# A nanobody against a gliding motility-associated C-terminal domain

The surface this nanobody covers is a stretch of β-strands and adjoining loops on a bacterial gliding motility-associated C-terminal domain-containing protein. It offers aromatic rings to pack against, threonines to hydrogen-bond with, and positive charges from a lysine and an arginine.

Target sequence: MLICRIPEGISPNNDGFNDTFELKGYDVKSLKIYNRYGKLVYSSTNYADNWDGRSNNGDKLPVGTYYYHMIYNENAVKTGWVYVNY

Starting nanobody: QVQLQESGGGLVQAGGSLRLSCAVSGSLSGLTILGWYRQAPGKQREFVASIISPDDTAYRDSVKGRFTISRDNAKNTVYLQMNSLKPEDTAVYYCNAQEFGERSGPYMLSYWGQGTQVTVSS

The two are predicted to dock like this:
């Protein structure tokens, strides 16, 4: 099973390309997304590759850089960023 | 320059408790994820726990319910309370800080302490 590169951006404009944050090759048990001020804006357990730049309340998040913390596979941790631009 | 200093390790019998401390010196600017990792001899370093805020913590499955991560912002210190210790918890425990920010684009800096030995005897 190949490990894919983690995307550095998503463009959730419903054009069928980069609409969600896809983490293929990672069995992501926990995904948390933070804004630049450190506020948690999205979280998911057993992540299904479906984060489209909205908060858990369904609100469209502003264009910009977001930071992720994910637990995947057998308790491995990875952090990074993802840019959201519609 | 940011530095991390662990303390509180030692030898303890199974079922016992220890509290690890990590003093953070220097200034961290921006979003910071603080955490604990551990490494037993001959094994890869593994995640133990992380904290961003008091209500935003994560744990590896094997320590959940036994270990509690916390931070004291006034003392700039992160803690790991370890209860119901088992021999498999024997390892060097490392404090970690991951700082995110934007200057000429997004960046991440990772800081590590020197480690503190925890030995759990049966």
């Amino acid at each position: 099973m190949l490990i894919c590169r983690i995307p550095e951006g998503i463009s959730p404009n419903n054009d069928g390309f980069n609409d969600t944050f896809e983490l293929k090759g990672y069995d992501v048990k926990s995904l948390k997304i933070y804004n630049r001020y450190g506020k948690l804006v999205y979280s998911s357990t057993n992540y299904a590759d479906n984060w489209d730049g909205r908060s858990n309340n369904g609100d469209k998040l502003p264009v910009g850089t977001y930071y992720y913390h994910m637990i995947y596979n057998e308790n491995a941790v990875k952090t990074g960023w993802v840019y959201v631009n519609y | 320059q940011v530095q991390l200093q662990e303390s509180g390790g030692g030898l303890v019998q199974a079922g016992g408790s220890l509290r690890l401390s990590c003093a953070v010196s220097g200034s961290l600017s921006g979003l910071t994820i603080l955490g604990w990792y551990r490494q037993a001899p001959g094994k890869q370093r593994e995640f133990v726990a992380s904290i961003i805020s008091p209500d935003d913590t994560a744990y590896r499955d094997s320590v959940k319910g036994r270990f509690t991560i916390s931070r004291d912002n006034a003392k700039n210190t992160v803690y790991l309370q370890m209860n119901s210790l088992k021999p498999e918890d024997t390892a060097v425990y490392y404090c970690n800080a991951q700082e995110f920010g934007e200057r000429s684009g997004p960046y991440m800096l990772s800081y590590w302490g020197q480690g503190t030995q925890v030995t759990v005897s049966s």

In the starting design, the binder's first recognition loop, CDR1, lies against the target's Tyr34, Gly38, Tyr67 and His69. In CDR2, Asp56 forms a salt bridge with the target's Lys32. In CDR3, Phe100 rests on the target's Tyr67, Thr79 and Gly80, while Glu102 pairs with the target's Arg36. The nanobody framework reaches the target's Asn75 and Val77.

Each round makes one or more substitutions in the incumbent, the best design so far. Nothing here comes from experiment: both the structures and the effects on binding are computed predictions.

## The loops around the target's Gly38 and Tyr67

In round 1, variant L31M+P54G is predicted to be strongly affinity-enhancing, and it becomes the incumbent. In CDR1, Leu31 touches the target's Tyr34, Gly38 and Tyr67; the longer, more flexible Met31 trades Tyr34 for Arg36. In CDR2, Pro54 has no lasting contact, whereas Gly54 forms a hydrogen bond between its backbone and that of the target's Gly38. The binder's Ile33 also shifts from the target's His69 to Thr79.

Proline restricts the backbone and lacks an amide hydrogen, so glycine plausibly frees the loop to meet the target. Because the substitutions arrive together, neither can take the credit alone.

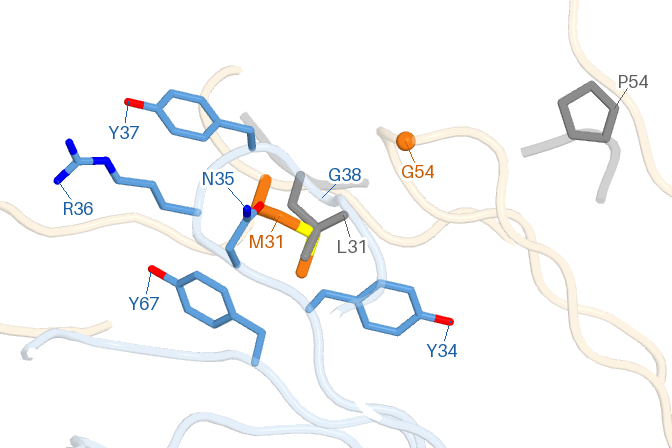
L31M+P54G near the target's Tyr34, Arg36, Gly38 and Tyr67, with old side chains in gray, new ones in orange and target residues in blue. In every panel, a dashed line is a polar contact in that particular model; the text goes by what most predictions agree on, which may be fewer bonds.

Round 2 puts M31Q+M108I in the binder, which weakens predicted binding, so the incumbent stays. Gln31 touches the target's Tyr37 and Gly38 but gives up methionine's contacts with Arg36 and Tyr67. In CDR3, Met108 only grazes the target's Trp81, while Ile108 settles against Tyr67, Thr79 and Gly80. Other CDR3 contacts rearrange, and the binder's Gly54 loses its backbone hydrogen bond. A polar amide may suit the site of residue 31 less well than methionine, though the isoleucine could also be responsible.

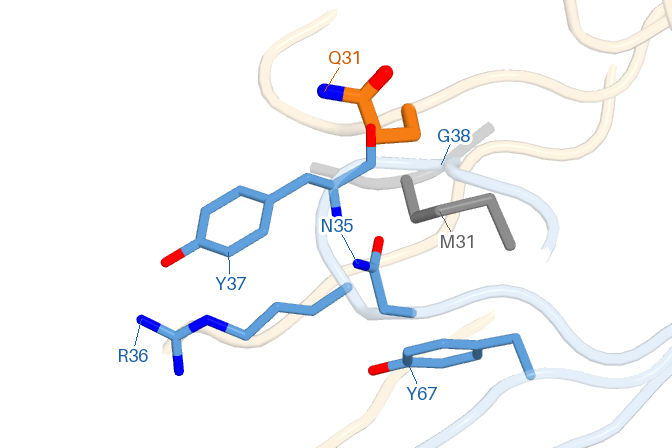
M31Q beside the target's Arg36, Tyr37, Gly38 and Tyr67.

In round 3, G101I probably improves binding, according to the prediction, and is carried forward. Gly101 in CDR3 just brushes the target's Tyr67, and Ile101 makes no consistent contact at all. The change shows up next door, where the binder's Glu102 moves its hydrogen bond from the target's Thr65 to Tyr67 and lies against that ring. A β-branched residue allows fewer backbone shapes than glycine, so the benefit may come from steadying the loop.

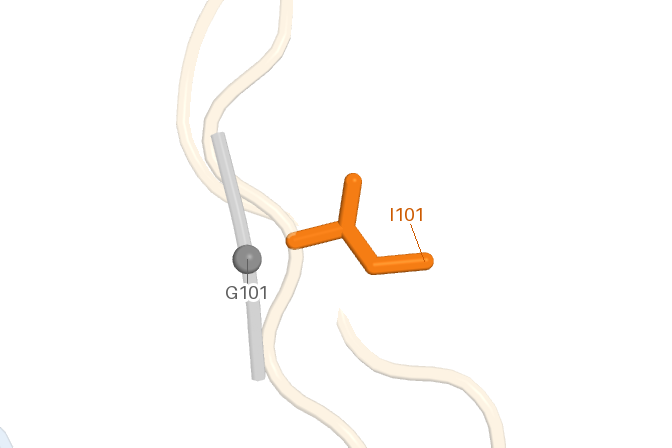
G101I in the binder, with no target residue near enough to be drawn.

## CDR2 beside the target's Lys32

Once I52V+A58T is introduced in round 4, the modelled interaction persists at about the same strength, and the incumbent is kept. Both positions lie in CDR2. Val52 is a carbon smaller than isoleucine but still reaches the target's Tyr34 and Gly38. Where Ala58 skims the target's Lys32 and His69, Thr58 hydrogen-bonds to the lysine and leans on the histidine. Elsewhere, the binder's Phe47 swaps the target's Ile71 for His69, and framework residue Asp61 loses its backbone hydrogen bond to the target's Asn75. The gains and losses may roughly cancel.

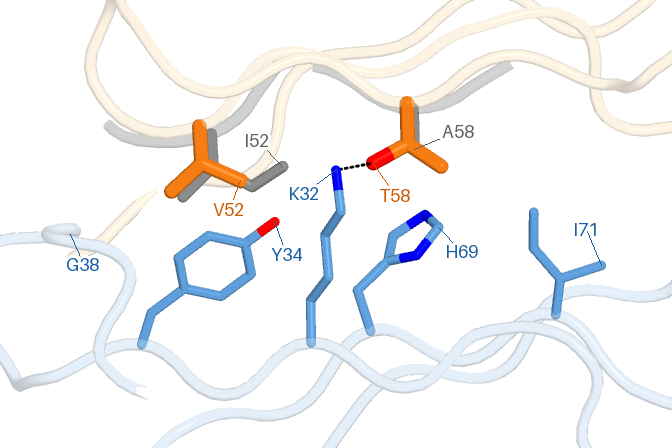
I52V+A58T with the target's Lys32, Tyr34, Gly38, His69 and Ile71.

The round 5 variant, G54A+D56N, is computed to be sharply affinity-lowering and is set aside. Ala54 lacks the backbone hydrogen bond that glycine makes to the target's Gly38. Asn56 still lies against the target's Tyr34, but loses both aspartate's hydrogen bond to that residue and its salt bridge with the target's Lys32. Either small change could matter: a methyl group narrows the backbone's options, and an amide preserves aspartate's shape while removing its charge.

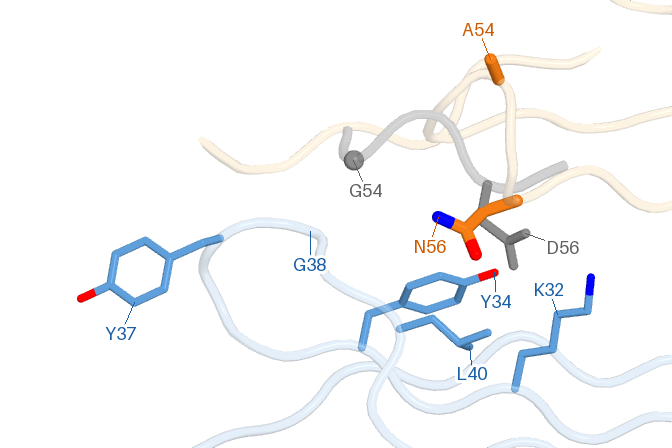
G54A+D56N near the target's Lys32, Tyr34, Gly38 and Leu40.

## CDR2 and CDR3 across the aromatic strands

In round 6, S50G+F100I in the binder greatly weakens predicted binding and is not kept. In the incumbent, Ser50 of CDR2 hydrogen-bonds to the target's His69 and rests against it, while Phe100 of CDR3 covers the target's Tyr67, Thr79 and Gly80. The variant cannot be placed reliably on the target, so its contacts are unknown. Glycine removes a hydroxyl and isoleucine replaces a broad, flat ring, which may loosen both loops at once.

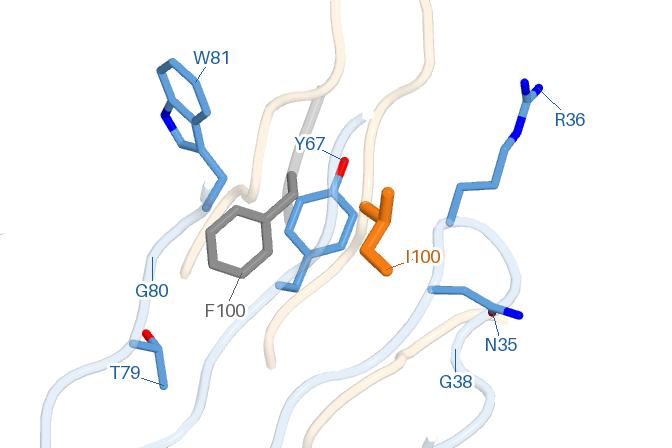
F100I with the target's Tyr67, Thr79, Gly80 and Trp81.

I52Y+E102D, in round 7, is expected to impair binding severely, and the incumbent stands. Again, no trustworthy bound arrangement emerges. The binder's Ile52 normally fits against the target's Tyr34 and Gly38, where tyrosine may be too bulky. Aspartate at 102 shortens the side chain that reaches the target's Arg36 and Tyr67. This round alone cannot separate the two effects.

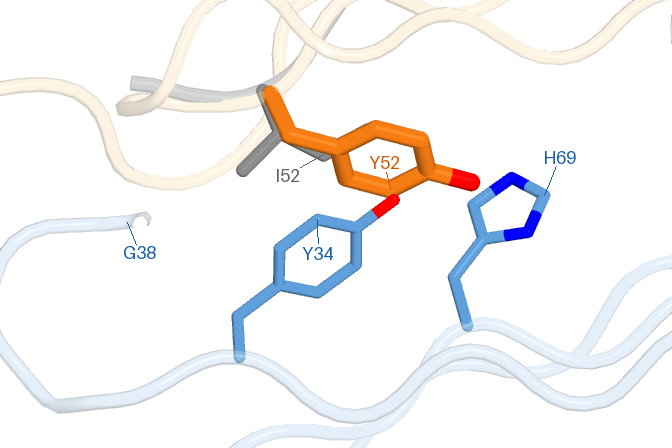
I52Y, with the variant laid onto the earlier design's pose, near the target's Tyr34, Gly38 and His69.

Once I52F is introduced alone in round 8, the predicted interaction weakens greatly, and the substitution is dropped. Phe52 keeps contact with the target's Tyr34 but exchanges Gly38 for His69. The binder's Met31 comes away from the target's Gly38 and Tyr67, and its Asp61 loses the hydrogen bond to the target's Asn75. Despite some new packing elsewhere, a ring at 52 appears to push the interface out of register. That also makes the tyrosine a likely culprit in round 7.

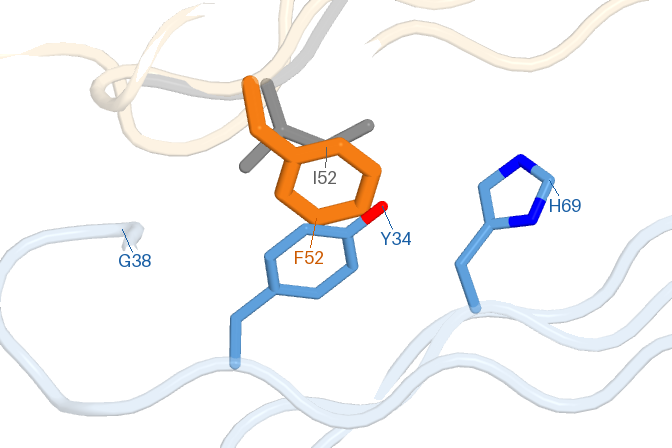
I52F beside the target's Tyr34, Gly38 and His69.

In round 9, variant A58T is modelled as affinity-lowering, leaving the incumbent in place. Alanine's faint contacts give way to a hydrogen bond with the target's Lys32 and packing against His69 and Ile71, while the binder's Phe100 loses touch with the target's Thr79. The local contacts look better and do not explain the decline. Comparison with round 4 suggests that valine at 52 offsets the cost of this threonine there.

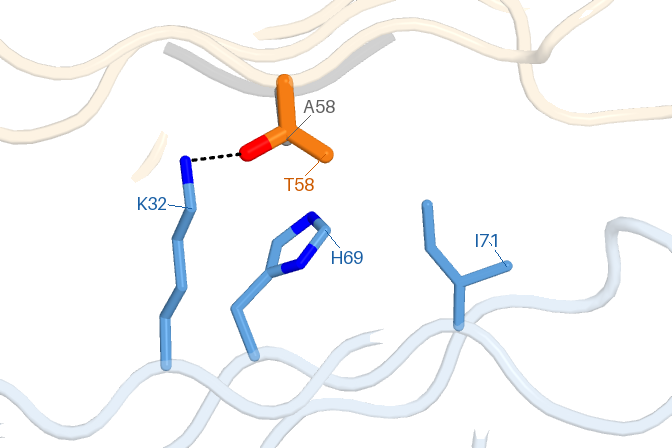
A58T among the target's Lys32, His69 and Ile71.

## The acidic residues of CDR2 and CDR3

Round 10 places D56I+E102Y in the binder, which drastically weakens computed binding, and the variant is discarded. In the incumbent, Asp56 pairs with the target's Lys32 and hydrogen-bonds to Tyr34, and Glu102 does the same with the target's Arg36 and Tyr67. Neither replacement is charged, and the variant has no dependable placement on the target. Losing the attraction to these positive residues is a plausible cause, although both side chains also change shape.

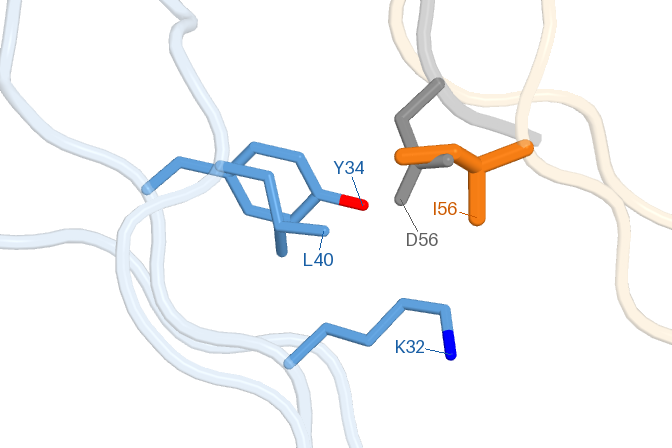
D56I next to the target's Lys32, Tyr34 and Leu40.

In round 11, D55G+E102D is predicted to improve binding and becomes the new incumbent. Position 55 in CDR2 has no stable target contact as either aspartate or glycine. The shorter Asp102 gives up the salt bridge to the target's Arg36 and the contacts with Tyr67, and hydrogen-bonds to Thr65 instead.

These contacts do not account for the gain. Glycine might ease the CDR2 turn, but its effect is not isolated. The result does suggest that the salt bridge to the target's Arg36 is dispensable in this setting.

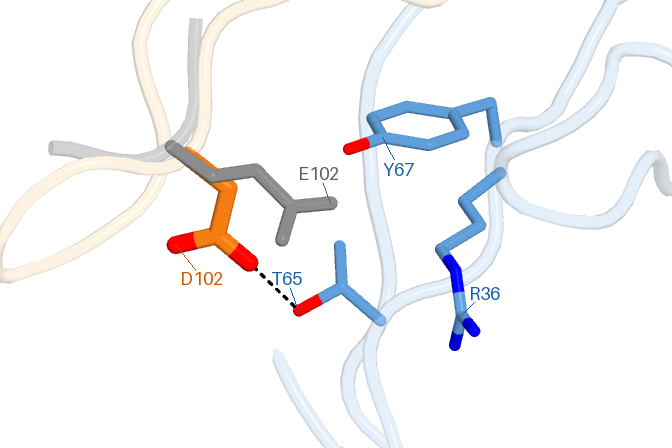
E102D with the target's Arg36, Thr65 and Tyr67.

## CDR1 and the neighboring CDR2 face

Once G30S+A58T is introduced in round 12, the modelled interaction weakens sharply, so the incumbent remains. Position 30 in CDR1 makes no persistent target contact before or after. Thr58 again replaces alanine's light touch with a hydrogen bond to the target's Lys32 and packing against His69. Meanwhile, the binder's Met31 loses its hold on the target's Arg36, Gly38 and Tyr67, and its neighbor Thr32 meets that tyrosine. Serine may be reshaping CDR1, although A58T already carries a predicted cost by itself.

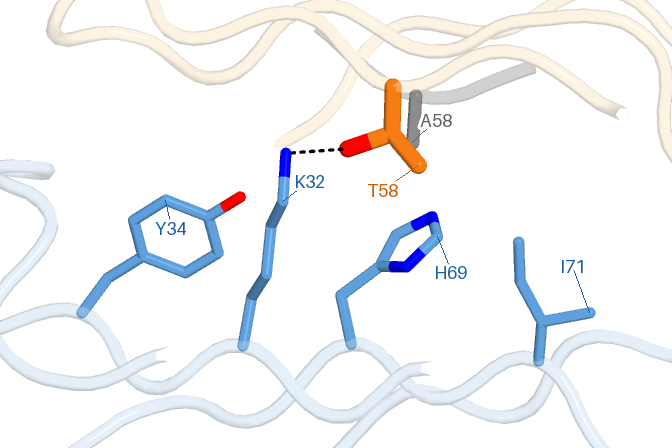
A58T near the target's Lys32, Tyr34, His69 and Ile71.

Variant G30S+I52V, in round 13, is predicted to be strongly affinity-lowering and is not adopted. Ser30, like the glycine, finds no steady partner, and Val52 retains the target's Tyr34 but loses Gly38. The binder's Met31 once more leaves the target's Arg36, Gly38 and Tyr67. The same loss in both serine variants suggests that Gly30 permits the loop shape that presents Met31, though G30S is not tested alone.

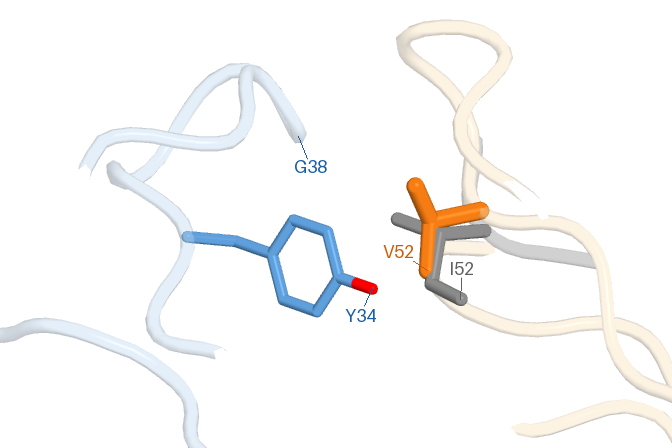
I52V beside the target's Tyr34 and Gly38.

In round 14, A58T+M108I in the binder greatly weakens predicted binding, and the incumbent is retained. Thr58 engages the target's Lys32 and His69 as before, and Ile108 exchanges methionine's glancing contact with the target's Trp81 for packing against Gly80. Other contacts appear, but the binder's Met31, Asp61 and Phe100 lose the target's Arg36, Asn75 and Thr79, respectively. Branched side chains at these lightly engaged positions may make their own contacts at the expense of more useful ones.

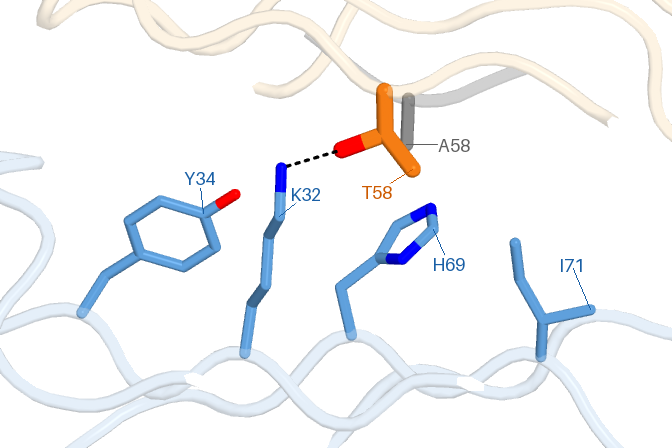
A58T with the target's Lys32, Tyr34, His69 and Ile71.

D56P+A58S, in round 15, is expected to impair binding badly and is set aside. Pro56 stays against the target's Tyr34 but supplies neither aspartate's hydrogen bond nor its salt bridge. Ser58, unlike alanine, hydrogen-bonds to the target's Lys32. Farther away, the binder's Met31 and Phe100 lose the target's Arg36 and Trp81, respectively. A neutral hydroxyl seems a poor substitute for a carboxylate as the lysine's partner, and proline may also strain the loop.

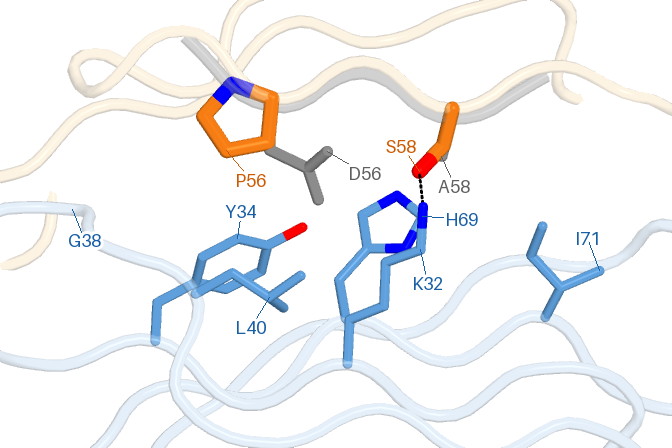
D56P+A58S near the target's Lys32, Tyr34, Leu40 and His69.

Once I33N+I52L is introduced in round 16, the computed interaction weakens greatly, and the incumbent is unchanged. The binder's Ile33, in CDR1, normally rests on the target's Thr79, and its Ile52 on the target's Tyr34 and Gly38. The variant's position is too uncertain for contacts to be read. Asparagine puts a polar group at a packing site and leucine moves the side chain's branch point, so either might spoil the fit.

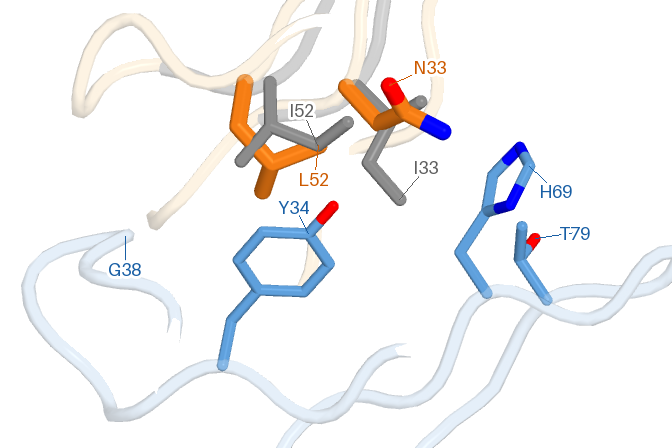
I33N+I52L with the target's Tyr34, Gly38, His69 and Thr79.

## The whole interface

The best design is the incumbent from round 11. It carries L31M+P54G+D55G+G101I+E102D and is predicted to bind far better than the starting nanobody, with a confidently modelled interface.

Final nanobody: QVQLQESGGGLVQAGGSLRLSCAVSGSLSGMTILGWYRQAPGKQREFVASIISGGDTAYRDSVKGRFTISRDNAKNTVYLQMNSLKPEDTAVYYCNAQEFIDRSGPYMLSYWGQGTQVTVSS

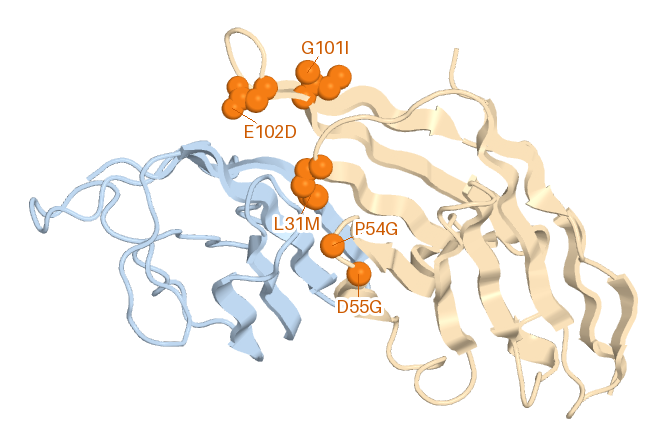
The whole final complex, with the target in pale blue, the binder in pale orange and the side chains that differ from the start as orange spheres.

The predictions favor a binder with closely fitted nonpolar side chains. Met31 spans the target's Arg36, Gly38 and Tyr67, Ile33 meets the target's Thr79, and the ring of Phe100 covers the target's Tyr67 and Thr79 through Trp81. Position 52 suits a compact, β-branched residue, preferably isoleucine, against the target's Tyr34 and Gly38.

Among polar contacts, they favor Asp56 facing the target's Lys32 and Tyr34. Every variant lacking it fares far worse, although each carries a second substitution. The binder's Ser50 and Asp102 supply hydrogen bonds to the target's His69 and Thr65. Loop shape appears to matter as well: the preferred design has glycines at 30, 54 and 55 and isoleucine at 101, of which only Gly54 steadily contacts the target.

The predictions argue against an aromatic ring at binder position 52 and threonine at 58. Less directly, they disfavor losing the charge at 56 or the ring at 100, serine at 30, polar amides at 31 or 33, and isoleucine at 108. On this surface, they favor preserving the fit of Met31, Asp56 and Phe100 over adding contacts around them.